The target is Clostridial hydrophobic W from Collinsella intestinalis.

Target sequence: MNIQTHVQNIGWQTPVSDGMIAGTTGRALHVEALKLSLGPGIESGGIQVRAHVSNIGWQDWTSSMAGTTGRNLAVEAVQIRLNGAAEANYDVWYRVHSSEFGWLGWTKNGENAGSEGYARSVEALQVSITPKGASAPGSTARPFVKR

Starting minibinder: DVEFYRYELYELFGLSGPFFRAILANPRFLRRLRRFVREYLFPLLRLERLVERAEARGDRALAERYADRYMALHMAAYREYRRMRADIERELAA

Backbone model:
């Protein structure tokens, strides 16, 4: 699968593969938008993403771009889910690097990752596809914090 | 030496290969990075392990307490990393 982020002051970065870091850490540059795809041969809408955007709140589910560009609005939290055959056979795990908090715990399948009410941006994320029922890629402690 | 922690520094703080090489080339920069690793990176890695151990034992409350400590320490580490990075970048630009 591919993950691509639009990063403050950089723009769209080159897509990264499953499990790799998308975005940046330690640079105080927020993610403004992101795109996910499962790769060739997978039906459109096989993976969807939803972003909580600064000053907007939660957007609707999309299979294209989540977040915004050209507005300097940070993504603060995400939800990621699979649909159709992908959802039947796989889990999607994800975690975010939150501004100042660092890497939060892993979560999956539409659960919240990131923060709400702290005005902390997502600066980077990792997304990993696993066989349905497989163990988390790492710690699942504190995937989401809300004020 | 700090080279053993190259991947952790990249993963947690975004320290790039080119920037790391610049640090290695200057003894003053290298001393600052060593202090940062000792005072911040080692404690952060220990907290990660403590979260994982608590989770493996099924102790969710303890895992969350260690994760909270990790977040607090990371906030301090992040500020110090950013200060160190800015100072080094300023010297390299001069």
């Amino acid at each position: 699968m591919n993950i691509q982020t639009h990063v403050q002051n950089i723009g769209w970065q080159t897509p990264v593969s499953d499990g790799m870091i998308a975005g940046t850490t330690g640079r105080a540059l927020h993610v403004e938008a992101l795109k996910l795809s499962l790769g060739p041969g997978i039906e459109s809408g096989g993976i969807q993403v939803r972003a909580h955007v600064s000053n907007i709140g939660w957007q609707d589910w999309t299979s294209s771009m989540a977040g915004t560009t050209g507005r300097n609005l940070a993504v603060e939290a995400v939800q990621i889910r699979l649909n159709g055959a992908a959802e039947a056979n796989y889990d999607v795990w994800y975690r975010v690097h939150s501004s100042e908090f660092g890497w939060l715990g892993w979560t999956k399948n539409g659960e919240n990752a990131g923060s709400e009410g702290y005005a902390r941006s997502v600066e980077a994320l990792q997304v990993s596809i696993t066989p349905k029922g497989a163990s988390a890629p790492g710690s699942t402690a504190r995937p989401f914090v809300k004020r | 030496d700090v080279e053993f922690y190259r991947y952790e520094l990249y993963e947690l703080f975004g320290l790039s290969g080119p920037f790391f090489r610049a640090i290695l080339a200057n003894p003053r920069f290298l001393r600052r990075l060593r202090r940062f690793v000792r005072e911040y990176l080692f404690p952060l890695l220990r907290l990660e392990r403590l979260v994982e151990r608590a989770e493996a034992r099924g102790d969710r409350a303890l895992a969350e307490r260690y994760a909270d400590r990790y977040m607090a320490l990371h906030m301090a580490a992040y500020r110090e990393y950013r200060r160190m990075r800015a100072d080094i970048e300023r010297e390299l630009a001069a």

Every structure and binding effect here is computed, not measured.

## E55N and A67E

The binder's Glu55, in helix 3, hydrogen-bonds to the target's Ser139 and Thr140, while Ala67, in helix 4, rests against the target's Arg142. Is the E55N/A67E mutant predicted to be a stronger binder?

No, a weaker one, with no reliable pose. Asparagine may fall short of the loop, or glutamate may crowd Arg142. The starting design remains the reference, the best so far.

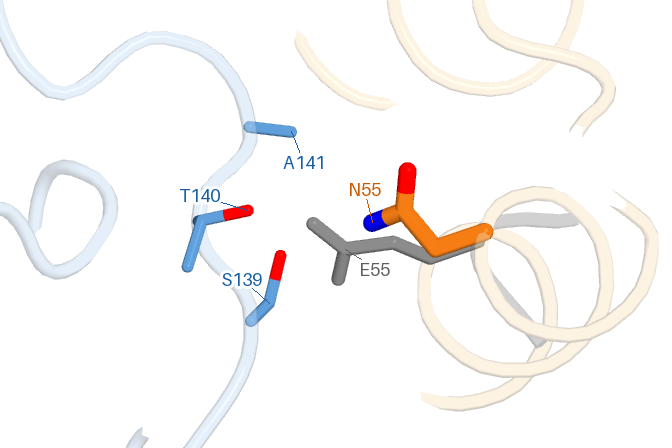
E55N overlaid on the reference pose near Ser139, Thr140 and Ala141, with the old side chain gray, the new orange and target residues blue. Dashes in these pictures mark polar contacts in a single prediction; the text goes by what most predictions agree on, which may be fewer bonds.

## Y10K

Tyr10, in the binder's first helix, makes a backbone hydrogen bond to the target's Thr25. Is Y10K predicted to be the better binder here?

No, it is comparable, so tyrosine stays. Lys10 keeps the bond, as a backbone contact allows.

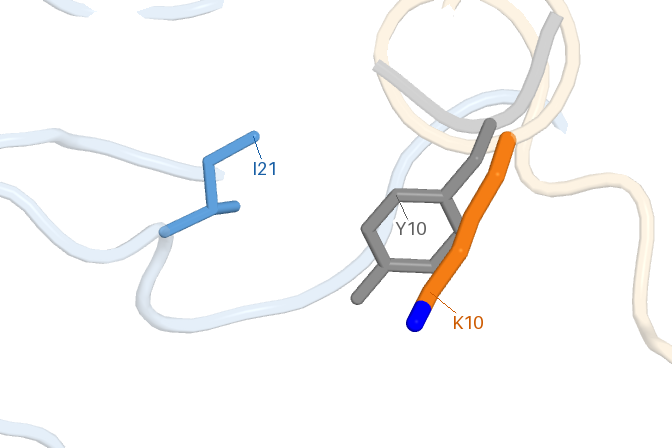
Y10K beside the target's Ile21.

## M71L and R82N

On helix 4, Met71 nestles among the target's Phe101, Leu104, Arg142 and Val145, and Arg82 lies against its Arg27. With M71L and R82N, would you expect stronger or weaker binding in the prediction?

Weaker, and the modelled placement is uncertain. Branched leucine may fit this largely hydrophobic patch less well than flexible methionine, though R82N could be responsible. Neither is kept.

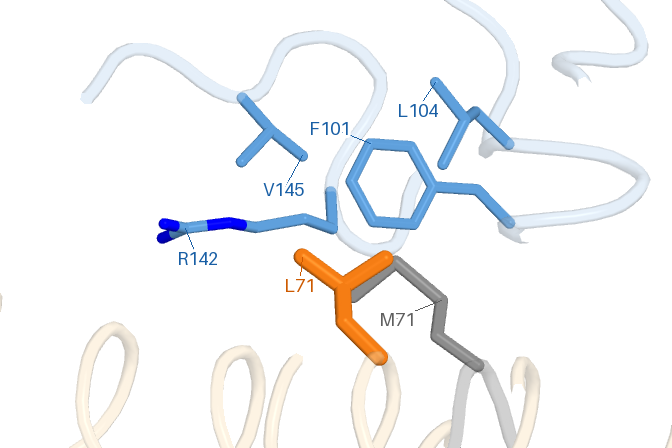
M71L among the target's Phe101, Leu104, Arg142 and Val145.

## E64D

The binder's Glu64, also on helix 4, leans on the target's Arg142. Does E64D give better predicted affinity than the reference?

No, about equal, and it is set aside. Preserving the negative charge may be enough, but the pose is too doubtful to show what Asp64 touches.

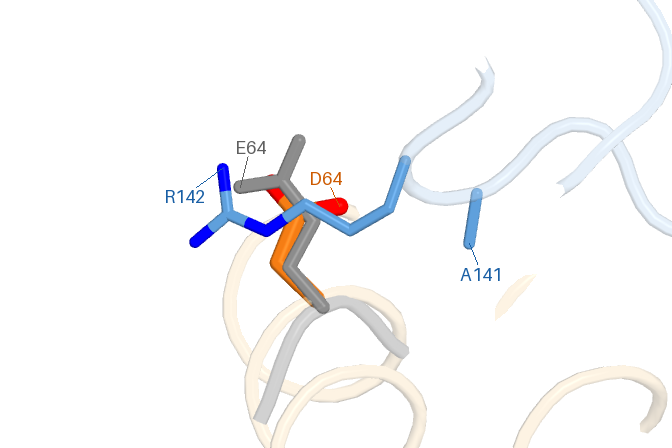
E64D near the target's Ala141 and Arg142.

## Y78L

Farther along helix 4, Tyr78 touches the target's Gly26 and Glu100. Is Y78L predicted to bind less well than the reference?

Yes, weaker binding is predicted, so tyrosine stays. Leucine's branched shape may suit these loops poorly, but no dependable pose supports that guess.

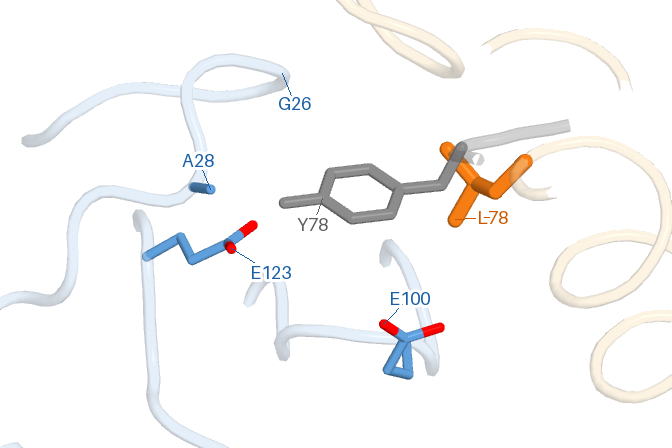
Y78L with the target's Gly26, Ala28, Glu100 and Glu123.

## Y7R and F20Y

Neither Tyr7 in helix 1 nor Phe20 in helix 2 touches the target steadily. Is Y7R with F20Y expected to bind worse than the reference?

No, it is predicted to bind better and becomes the reference. Neither new residue makes steady contact, and the binder's Glu11 loses its salt bridge to the target's Arg95, so the contacts do not explain the gain.

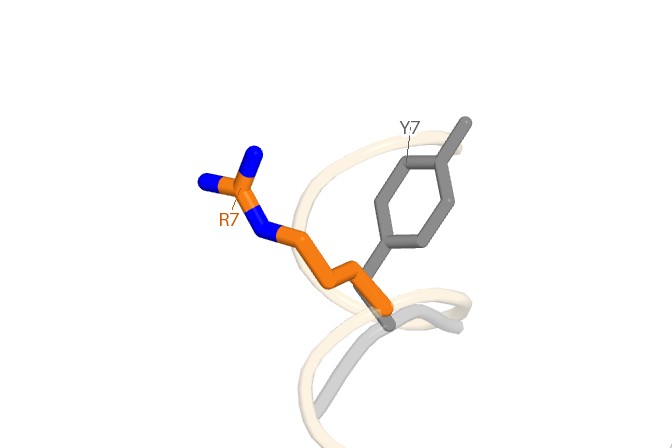
Y7R, with no target residue close enough to draw.

## R60H and Y78F

On helix 4, Arg60 hydrogen-bonds to the target's Thr140. Tyr78 now lies against the target's Gly26 and Ala28, bonding to the latter's backbone. Is the R60H/Y78F mutant a stronger binder in the prediction?

No, it is far weaker, lacks a trustworthy pose and is dropped. Histidine has less reach than arginine, and phenylalanine keeps tyrosine's bulk without its hydroxyl, so either could cost a hydrogen bond.

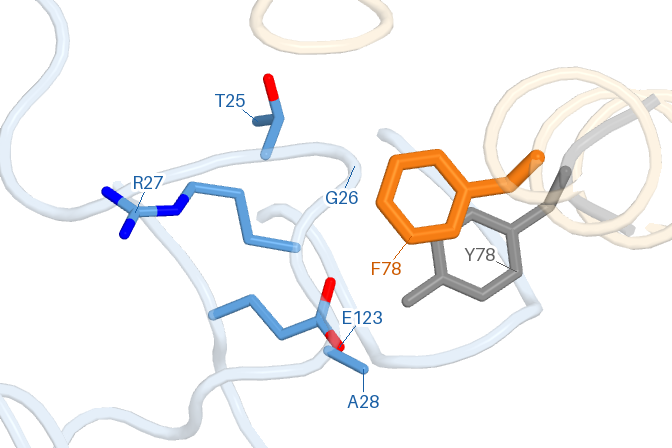
Y78F overlaid on the reference pose near the target's Gly26, Arg27 and Ala28.

## Y10K with Arg7 and Tyr20

The binder's Tyr10 still makes its backbone bond to the target's Thr25. Is Y10K predicted to improve this reference?

No, it is predicted to be far worse, with no clear placement, and tyrosine stays. Lys10 would sit about one helical turn from the binder's new Arg7, so like charges may repel. A change tolerated in one background can be costly in another.

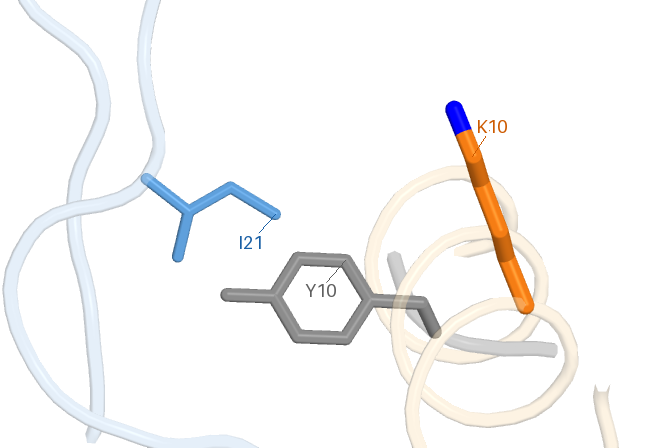
Y10K overlaid on the reference pose beside the target's Ile21.

## Y78A

The binder's Tyr78 retains its contacts with the target's Gly26 and Ala28. If Y78A were made, would the predicted binding be stronger or weaker?

Stronger, and this becomes the reference. Ala78 only grazes the target's Glu100, but the binder's Arg82 gains a salt bridge to that glutamate. Removing the ring plausibly makes room for the pair, which the bulkier leucine and phenylalanine may not.

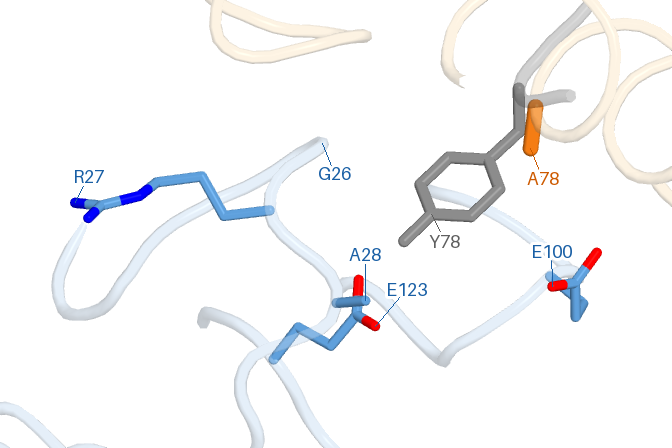
Y78A with the target's Gly26, Arg27, Ala28, Glu100 and Glu123.

## Y10K with Ala78

The binder's Tyr10 remains bonded through the backbone to the target's Thr25. Does Y10K now give better predicted affinity than the reference?

No, poorer, and it is not kept. Lys10 preserves the bond, so the contacts offer no explanation, though the binder's Arg7 is still nearby.

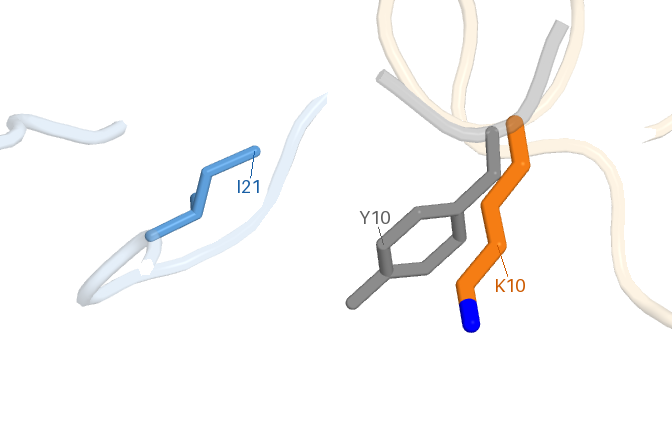
Y10K next to the target's Ile21.

## V51D and R82N

Val51, in helix 3, brushes the target's Ser139 and Ala141, while the binder's Arg82 pairs with the target's Glu100. Is weaker binding predicted for V51D with R82N?

Yes, much weaker, with no settled pose, so both are discarded. Neutral asparagine cannot form the salt bridge, and aspartate may be unwelcome in valine's nonpolar place.

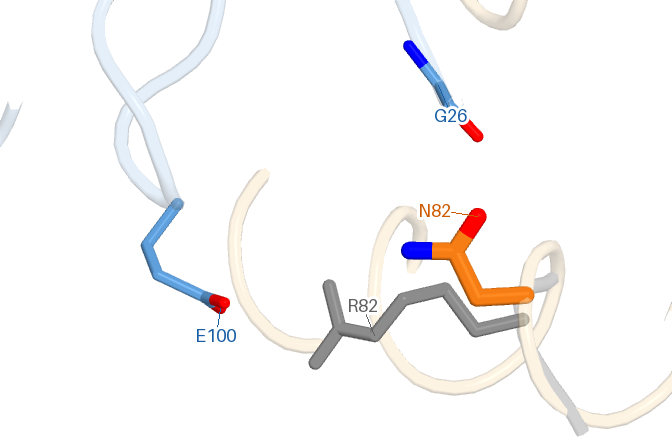
R82N overlaid on the reference pose near the target's Gly26 and Glu100.

## A63V and R82A

Ala63, on helix 4, lightly touches the target's Ala141, and Arg82 still bridges to the target's Glu100. Is the A63V/R82A mutant expected to bind worse than the reference?

Yes, far worse by prediction, and the reference stands. With the pose uncertain, we can only suspect crowding by valine or loss of the salt bridge. Every mutant lacking Arg82 has fared worse, but each carries a second change.

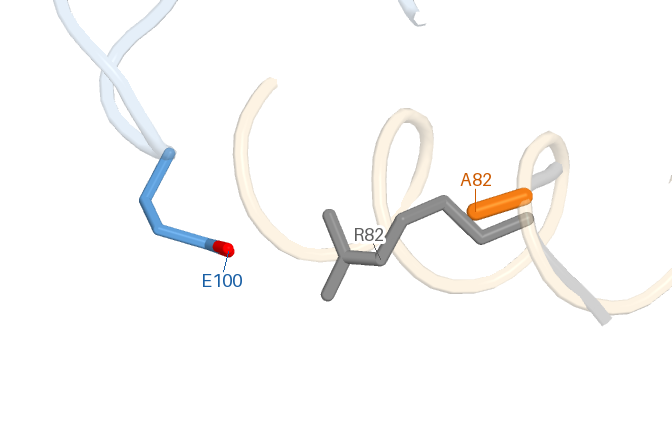
R82A overlaid on the reference pose near the target's Glu100.

## F13S and R60K

Phe13, in helix 1, skims the target's Thr25 and Gly26, and the binder's Arg60 now has only slight contact with the target's Thr140. Is F13S/R60K predicted to be a stronger binder?

No, much weaker, with no reliable pose, and neither change is kept. Phenylalanine may support the binder's own fold, or lysine may be a poor substitute for arginine's hydrogen-bonding group.

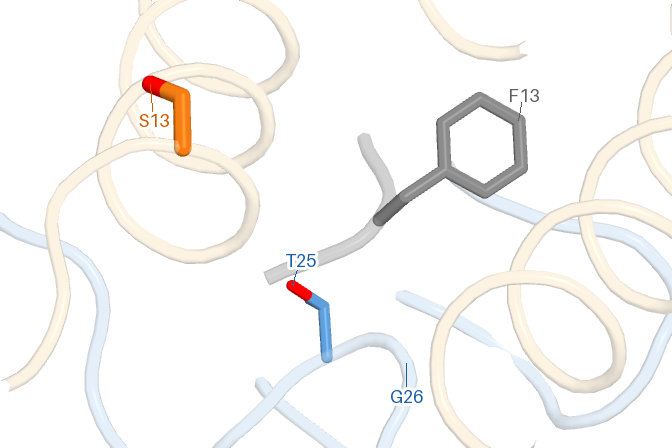
F13S overlaid on the reference pose near the target's Thr25 and Gly26.

## E55V and M75Q

The binder's Glu55 hydrogen-bonds to the target's Ser139, Thr140 and Ala141. Met75, on helix 4, lies against the target's Glu100 and Phe101 and shares a backbone-to-backbone bond with Glu100. Is E55V/M75Q predicted to be the better binder?

No, far worse, and its placement is unresolved. Valine's side chain cannot hydrogen-bond to the loop, a likely cost, although glutamine may contribute. Both are dropped.

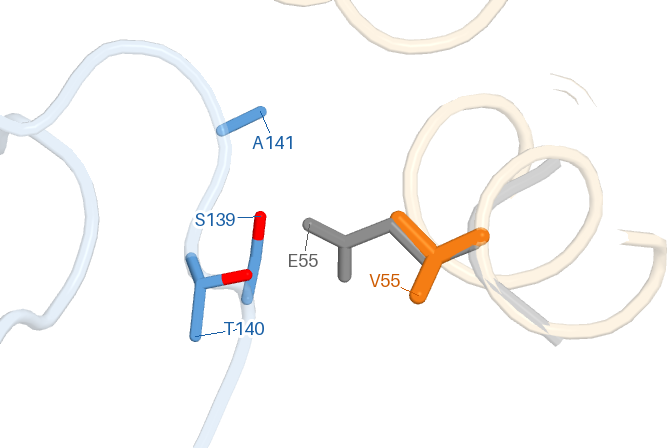
E55V overlaid on the reference pose near the target's Ser139, Thr140 and Ala141.

## L73A

Leu73, on helix 4, has no steady contact with the target. With L73A, would the modelled binding be stronger or weaker?

Stronger, making this the reference. Ala73 makes no steady contact either, but the binder's Ala67 now also rests on the target's Ala141. Perhaps the smaller, helix-friendly residue lets helix 4 settle differently.

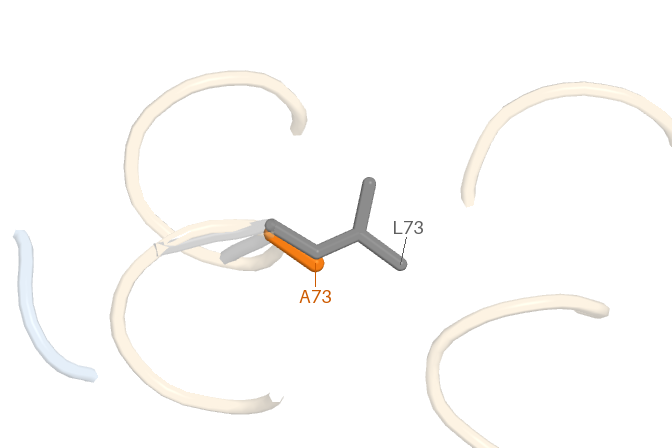
L73A, with no target residue near enough to draw.

## L15I and M75A

The binder's Leu15, in a loop, has no steady target contact, while Met75 still meets the target's Glu100 and Phe101. Does L15I with M75A give better predicted affinity than the reference?

Yes, and both are kept. Ile15 forms no steady contact. Ala75 retains the backbone bond and packing with Glu100 but leaves Phe101, and the binder's Leu12 loses its backbone bond to the target's His97. These losses do not explain the gain, and neither change can be credited alone.

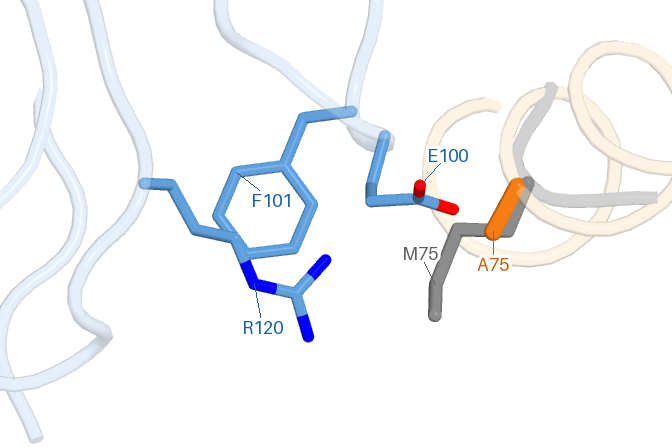
M75A with the target's Glu100, Phe101 and Arg120.

## What the predictions favor

The best design carries Y7R, L15I, F20Y, L73A, M75A and Y78A. It is predicted to bind far better than the start, with a confidently modelled interface.

Final sequence: DVEFYRRELYELFGISGPFYRAILANPRFLRRLRRFVREYLFPLLRLERLVERAEARGDRALAERYADRYMAAHAAAAREYRRMRADIERELAA

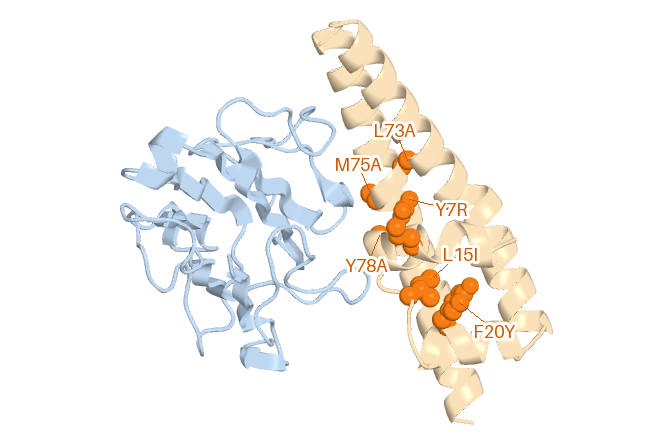
The final complex, with the target pale blue, the binder pale orange and side chains that differ from the start as orange spheres.

Helix 4 carries most of the modelled interface. The predictions favor flexible, hydrophobic Met71 against the target's Phe101, Leu104 and Val145, small residues at 73, 75 and 78, and positive Arg82 opposite the target's Glu100. They also favor keeping Glu55 and Arg60 as hydrogen-bonding partners for the target's loop around Thr140. The support for Met71, Arg82, Glu55 and Arg60 comes from contacts and paired changes only.

Other contacts persist without being tested: the binder's Asp68 pairs with the target's Arg142, His74 bonds to the backbone of the target's Glu100 and Gly102, and Glu11 and Gly14 make backbone bonds to the target's Trp103 and Thr25, respectively.

The predictions argue against leucine at 78, lysine at 10 once Arg7 and Tyr20 are present, and, more tentatively, shortening the polar side chains at 55, 60 and 82.